Researcher: The target is a bacterial nuclear transport factor 2 family protein, with this sequence: MTVLFDDRSDDELLLIFEPMMENCLAGSNEIDHARHVRDFTDRLRNIVTRENLESQCADYQPRLGRFGKREFVCLFRRESSVAVVWRQFFTNSEDEFVNQANFVLVDGRVLIDHCLVC

The starting design is a 90-residue minibinder: MSEREEVVRRFKKLRKEWPEGYADNTEVIQALVLGDAEKARKALRKRLRELIEETEDEKKKKKFKRLLKKAKGSKLLELVEIFEEMVKTR

How does it sit on the target?

Modeller: All structures and outcomes here come from computation, not experiment. The binder covers a helical, nonpolar patch formed by the target's Leu15, Ile16 and Pro19. Val8 and Phe11 reach it from binder helix 1, Tyr22 and Ala23 from helix 2, and Gln30, Val33 and Leu34 from helix 3. Salt bridges surround it: binder Lys12 pairs with target Asp11, binder Arg15 with target Glu18 and Glu22, and binder Glu27 with target Arg109.

Researcher: Does Glu27→Asp make the binder stick better?

Modeller: No, predicted binding stays roughly where it was. The shorter acid on helix 3 still forms the salt bridge with target Arg109, so the pairing seems to tolerate either length. The starting sequence remains the working design.

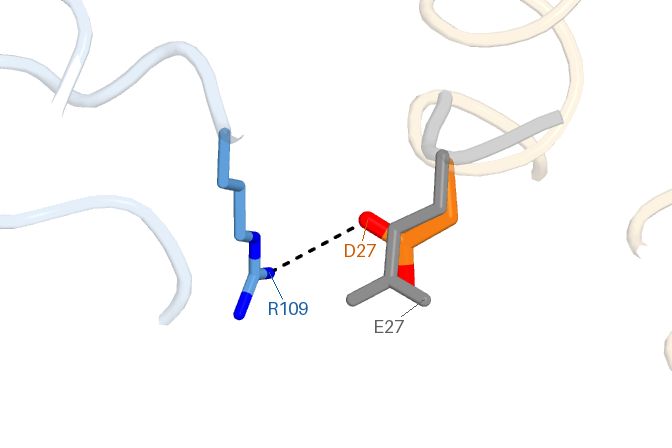
Glu27→Asp beside target Arg109, with the old side chain in gray, the new one in orange and the target in blue. Each close-up shows one of several predicted models, with close polar atoms joined by dashes; the description keeps to bonds found in a majority of the models.

Researcher: How does Ile29→Lys alter the interaction?

Modeller: The predicted interaction is greatly diminished. Ile29, on binder helix 3, only grazes target Leu15, and with lysine the binder cannot be placed reliably, so there are no new contacts to read. A charge may be costly so near the nonpolar patch, or it may disturb the binder's own packing.

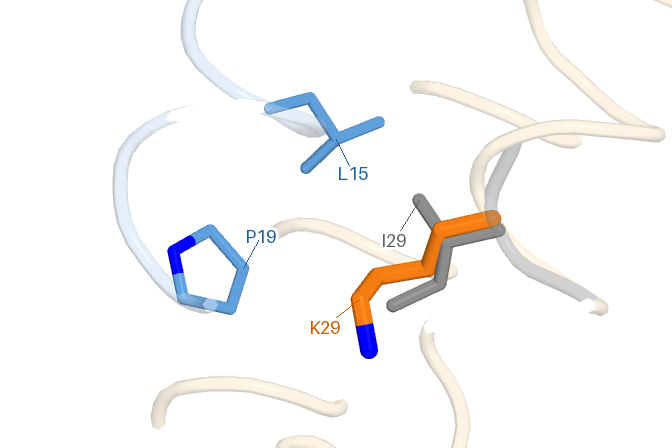
Ile29→Lys, with target Leu15 and Pro19.

Researcher: With Gln30→Phe, is binding increased, decreased or unchanged?

Modeller: Sharply decreased, in the prediction. From helix 3, the glutamine lies against target Ile16 and Val110 and hydrogen-bonds to the Val110 backbone. The variant has no dependable modelled arrangement. A phenyl ring is bulkier and cannot make that hydrogen bond, and either difference could be responsible.

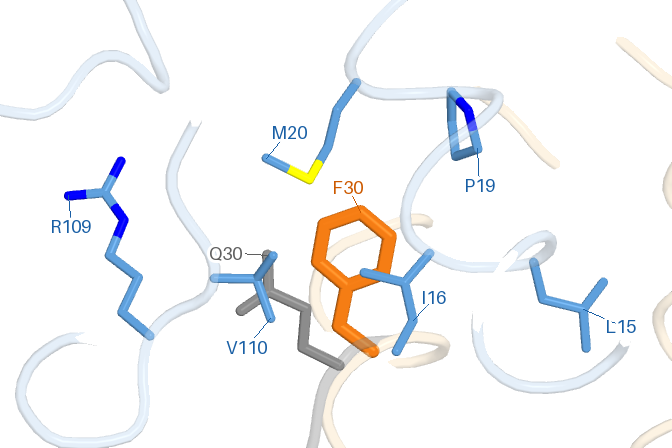
Gln30→Phe among target residues including Ile16, Arg109 and Val110.

Researcher: Say we put in Lys75→Ser. Gain, loss or no real change?

Modeller: A large predicted gain, and this variant becomes the working design. Position 75 is in a binder loop, where neither residue keeps a steady contact with the target. Elsewhere, binder Arg4 gains a hydrogen bond to the backbone of target Asp7, and binder Arg4 and Leu34 both settle against target Arg8. The effect appears indirect, and the contacts don't explain how serine brings it about.

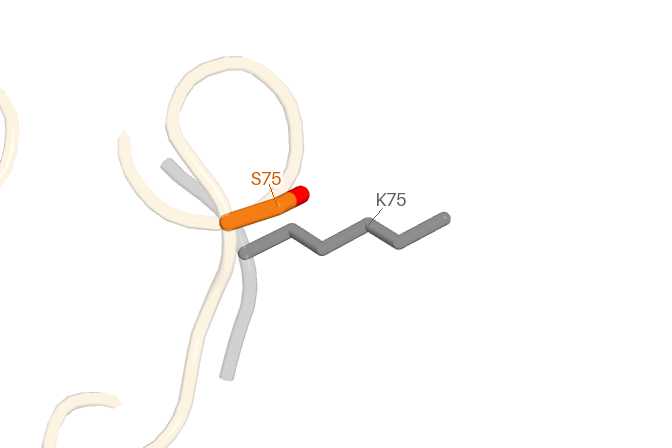
Lys75→Ser, with the old binder laid onto the new pose and no target residue near enough to draw.

Researcher: What is the expected outcome of Val33→Phe?

Modeller: Probably diminished binding. On helix 3, the valine rests against target Glu12 and Ile16. The ring also reaches target Arg8 and Leu15, but binder Lys12 loses its salt bridge to target Asp11, and binder Leu34 its backbone hydrogen bond to target Arg8. The added bulk seems to displace useful neighbours.

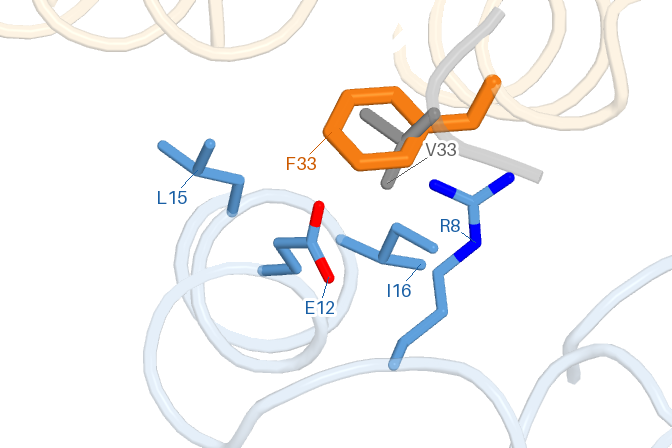
Val33→Phe, with target Arg8, Glu12, Leu15 and Ile16.

Researcher: Does Thr26→Pro help the binder hold the target?

Modeller: Yes, it improves predicted binding, and it joins Ser75 in the working design. The threonine, on helix 3, touches target Pro19 and Met20 and hydrogen-bonds to target Arg38. Proline simply leans on that arginine, while binder Ala23 gains a backbone hydrogen bond to it and binder Ile29 meets target Ile16. Proline restricts the backbone and often suits the start of a helix, so it may hold its neighbours in a better position.

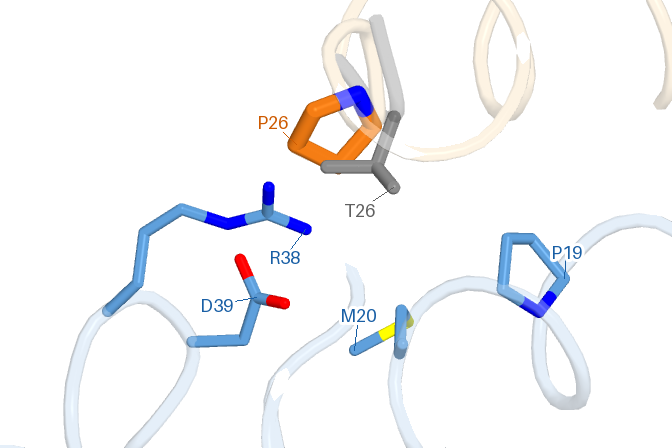
Thr26→Pro, with target Pro19, Met20, Arg38 and Asp39.

Researcher: What does Phe11→Lys do to the interaction?

Modeller: The modelled interaction is much weaker. Both side chains reach target Leu15 from helix 1, but binder Ile29 loses touch with target Ile16. A flexible, charged lysine is presumably a poor substitute for an aromatic ring as cover for a leucine, even though the contact survives.

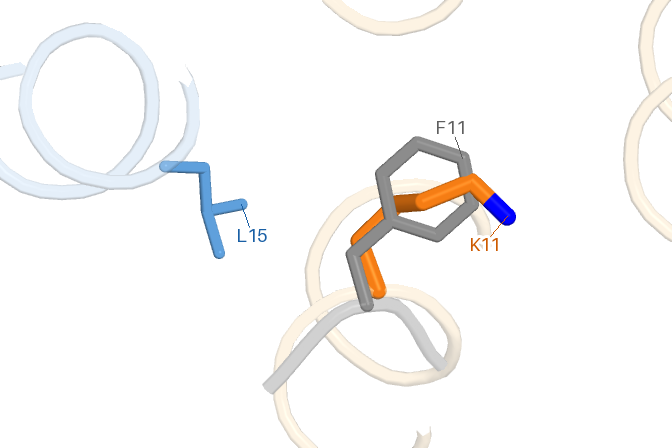
Phe11→Lys beside target Leu15.

Researcher: How would you classify the effect of Tyr22→Leu?

Modeller: Predicted binding is decreased. The tyrosine on helix 2 sits against target Pro19 and hydrogen-bonds to the backbone of target Leu15. Leucine keeps the Pro19 contact but has no hydroxyl for that bond. Binder Ala23 also leaves target Pro19, and binder Ile29 shifts onto it from target Ile16. The missing bond and the altered packing may both contribute.

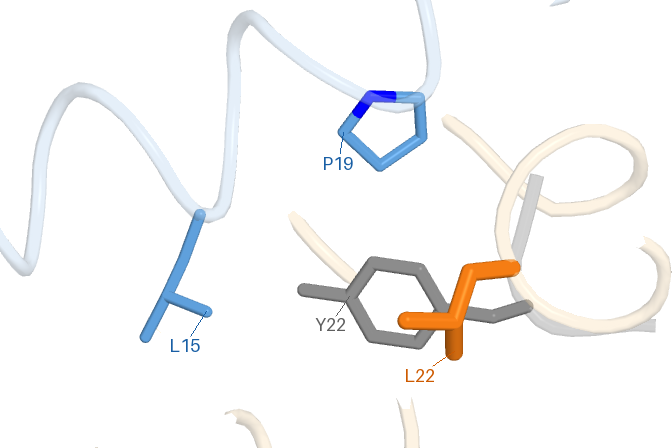
Tyr22→Leu, with target Leu15 and Pro19.

Researcher: Suppose we make Val33→Phe with Pro26 now in the binder. Gain, loss or no real change?

Modeller: A predicted loss. The ring keeps valine's contacts with target Glu12 and Ile16 and adds target Leu4 and Arg8. Binder helix 1 gives ground, however: its Phe11 comes off target Leu15, its Lys12 no longer packs against target Asp11, and its Arg15 loses the salt bridge to target Glu18. In both backgrounds, the ring's extra contacts seem to cost more than they bring.

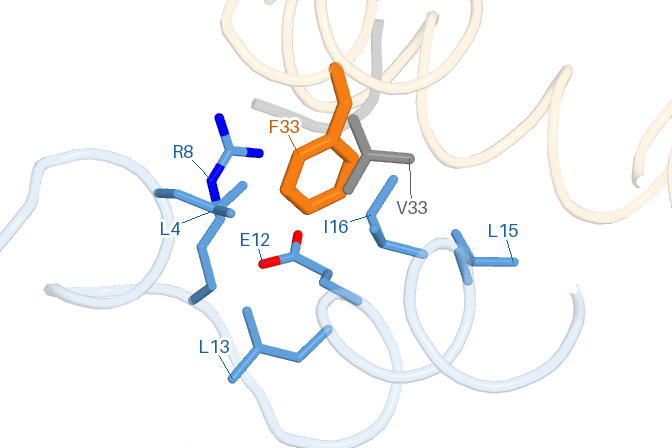
Val33→Phe among target residues including Leu4, Arg8, Glu12 and Ile16.

Researcher: What should we expect from Ile29→Ala?

Modeller: Probably unchanged binding. Alanine gives up the isoleucine's contact with target Ile16, while binder Lys39 picks up one with target Gly108. A large side chain at position 29 appears dispensable, which suggests that lysine's trouble there lies in what it adds. The working design keeps isoleucine.

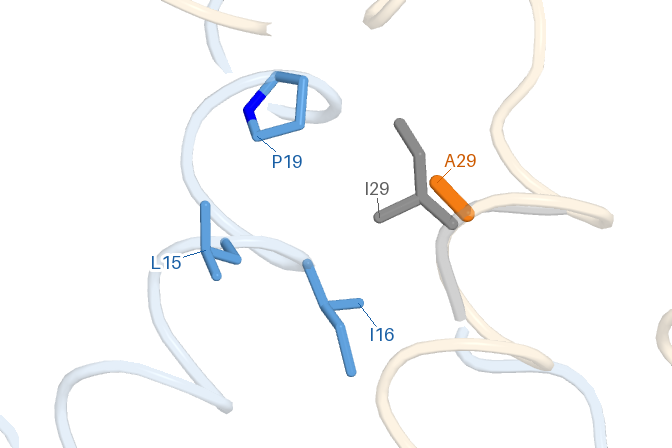
Ile29→Ala, with target Leu15, Ile16 and Pro19.

Researcher: Does Val33→Ile make the binder stick better?

Modeller: No, computed binding is about the same, and valine stays. Isoleucine preserves the packing against target Glu12 and Ile16, and adds contact with target Leu15 and a backbone hydrogen bond to target Arg8. An extra carbon seems to fit without the disruption phenylalanine causes, but the new contacts bring no clear benefit.

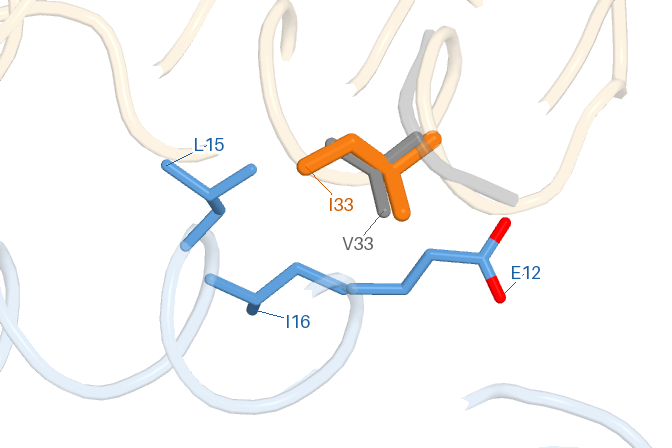
Val33→Ile, with target Glu12, Leu15 and Ile16.

Researcher: How does Val33→Glu alter the interaction?

Modeller: It is predicted to be greatly diminished. Glutamate lies against target Glu12 and Ile16 as valine does, which puts an acid next to another acid and a nonpolar side chain. Repulsion and the cost of shielding a charge from water are plausible causes. Binder Leu34 also loses its packing and backbone hydrogen bond with target Arg8, and binder Ile29 parts from target Ile16.

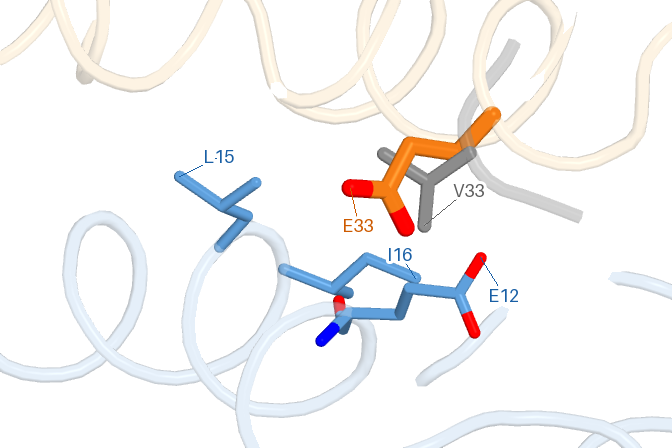
Val33→Glu, with target Glu12, Leu15 and Ile16.

Researcher: Is binding increased, decreased or unchanged by Pro26→Glu?

Modeller: Decreased, as modelled. Proline's contact with target Arg38 gives way to one with target Met20, and the new carboxylate sits near target Asp39. Binder Ala23 loses its backbone hydrogen bond to target Arg38, and binder Glu27 its salt bridge to target Arg109. Like charges and a freer backbone could each unsettle this stretch.

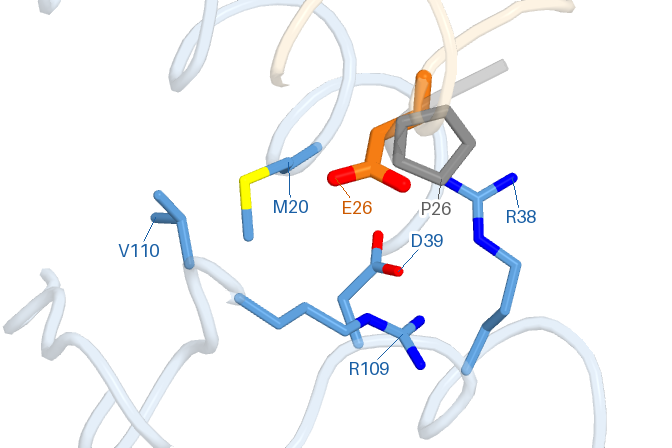
Pro26→Glu among target residues including Met20, Arg38, Asp39 and Arg109.

Researcher: Say we introduce Leu34→Val. Gain, loss or no real change?

Modeller: No real change is predicted, so leucine stays. From helix 3, it touches target Arg8 and Ile16, whereas valine touches target Leu4. Binder Arg4 also stops resting on target Arg8. The backbone hydrogen bond from position 34 to that target arginine survives, which may be why the swap is tolerated.

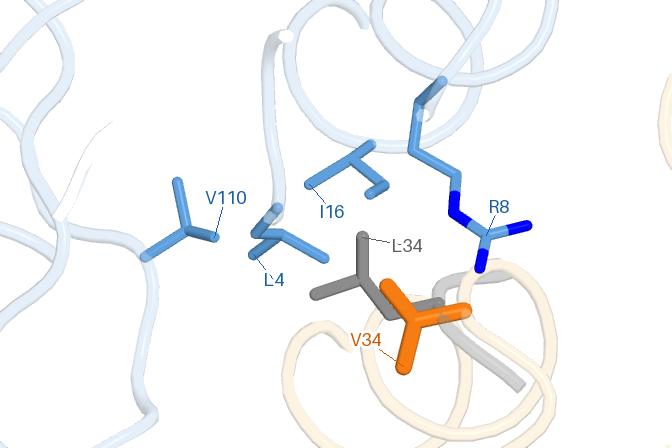
Leu34→Val, with target Leu4, Arg8, Ile16 and Val110.

Researcher: What is the expected outcome of Ile29→Leu?

Modeller: Probably unchanged binding. Leucine drops the contact with target Ile16 and only brushes target Leu15 and Pro19, while binder Lys39 gains a hydrogen bond to the backbone of target Asp107. As with alanine, the exact nonpolar shape seems to matter little, and the replacement is not kept.

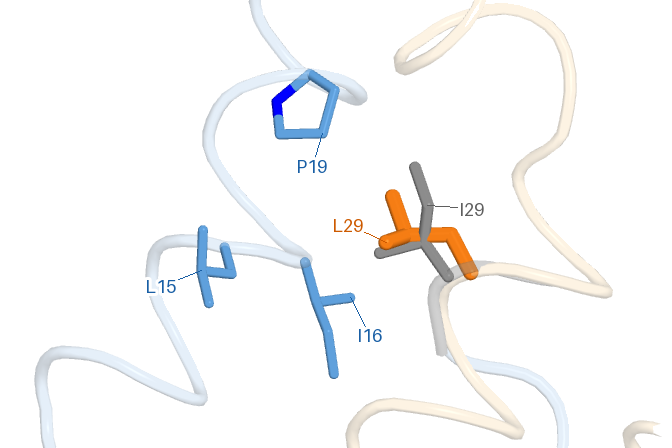
Ile29→Leu, with target Leu15, Ile16 and Pro19.

Researcher: Does Ile29→Met give a tighter hold on the target?

Modeller: No, predicted binding stays about level, and isoleucine remains. Methionine meets target Ile16 just as isoleucine does. It is long and flexible like lysine but uncharged, which points to charge as lysine's likely problem, although that variant belongs to an earlier background.

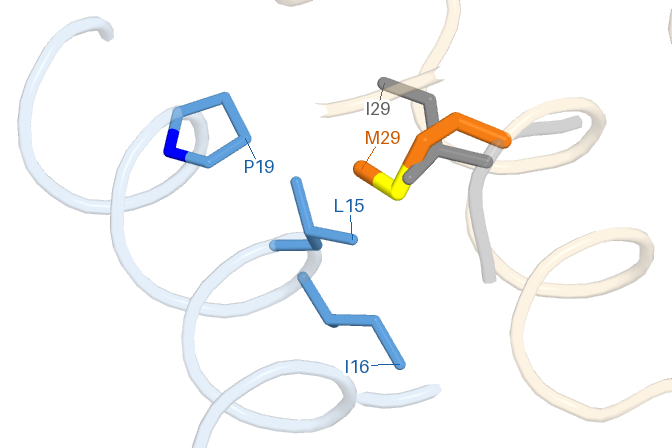
Ile29→Met, with target Leu15, Ile16 and Pro19.

Researcher: How does Glu27→Phe affect the interaction?

Modeller: It leaves the modelled interaction essentially unaltered. Glutamate both lies against target Arg109 and forms a salt bridge with it, and phenylalanine keeps only the packing. Aromatic rings can pair favorably with arginine, so either the ring compensates or the bridge contributes little. The working design keeps glutamate.

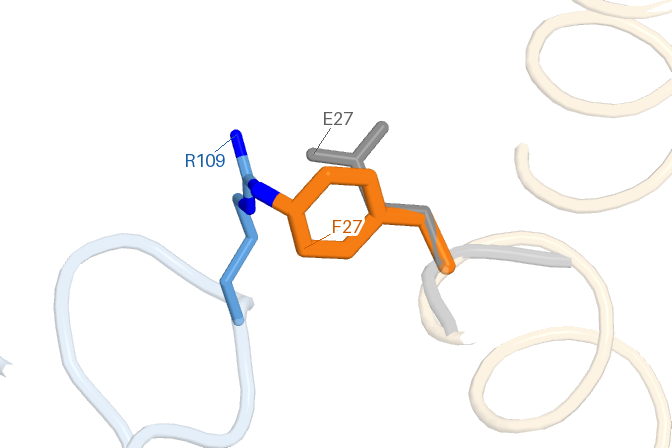
Glu27→Phe beside target Arg109.

Researcher: How would you classify Asp24→Glu?

Modeller: Predicted binding is unchanged, so aspartate stays. Either acid on helix 2 makes only glancing contact with target Arg38, and the added length produces no steady salt bridge.

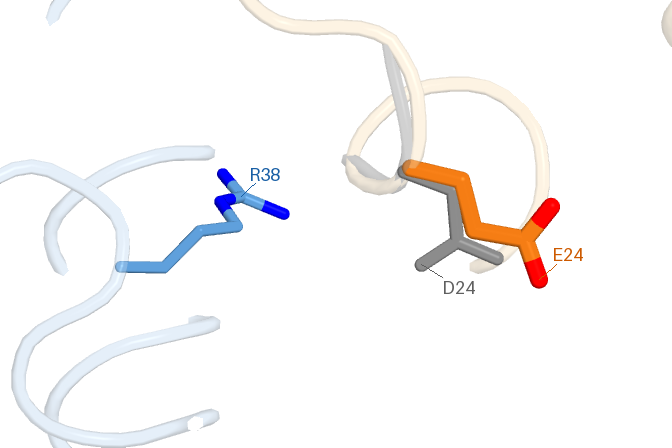
Asp24→Glu beside target Arg38.

Researcher: Which design comes out best overall?

Modeller: The one carrying Thr26→Pro + Lys75→Ser, which has a confidently modelled interface and is predicted to bind far better than the start. Its sequence is: MSEREEVVRRFKKLRKEWPEGYADNPEVIQALVLGDAEKARKALRKRLRELIEETEDEKKKKKFKRLLKKAKGSSLLELVEIFEEMVKTR

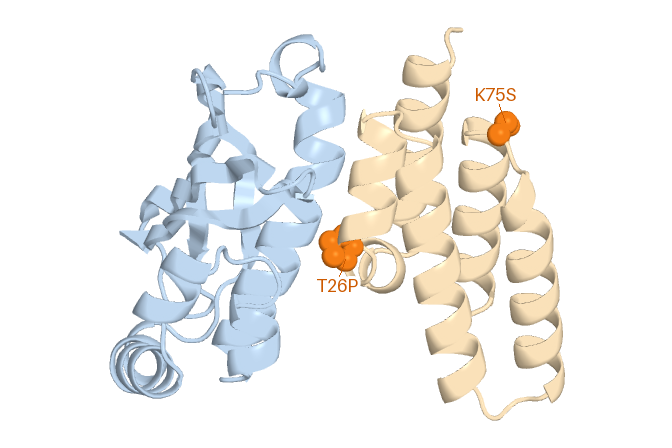
The whole final complex, with the target in pale blue, the binder in pale orange and the side chains from Thr26→Pro + Lys75→Ser as orange spheres.

Researcher: What does this target want from a binder?

Modeller: The predictions favor uncharged, well-fitted cover over the target's Leu15, Ile16 and Pro19, with hydrogen bonds to the nearby backbone. On the binder, that means a nonpolar ring at 11, tyrosine at 22 and glutamine at 30, the latter two both packing and hydrogen-bonding, and a compact valine or isoleucine at 33. They also favor proline at binder position 26, next to target Arg38, and serine at loop position 75, whose large benefit has no direct contact to explain it. Binder Lys12 and Arg15 complement the target's acids, though no variant tests them directly.

There is latitude at binder positions 24, 27 and 34, and among nonpolar residues at 29. The predictions argue against lysine at 11 or 29, glutamate at 26 or 33 beside the target's own acids, phenylalanine at 30 or 33, and leucine at 22. Judge a replacement by the whole interface, because a side chain can gain contacts while its neighbours lose theirs.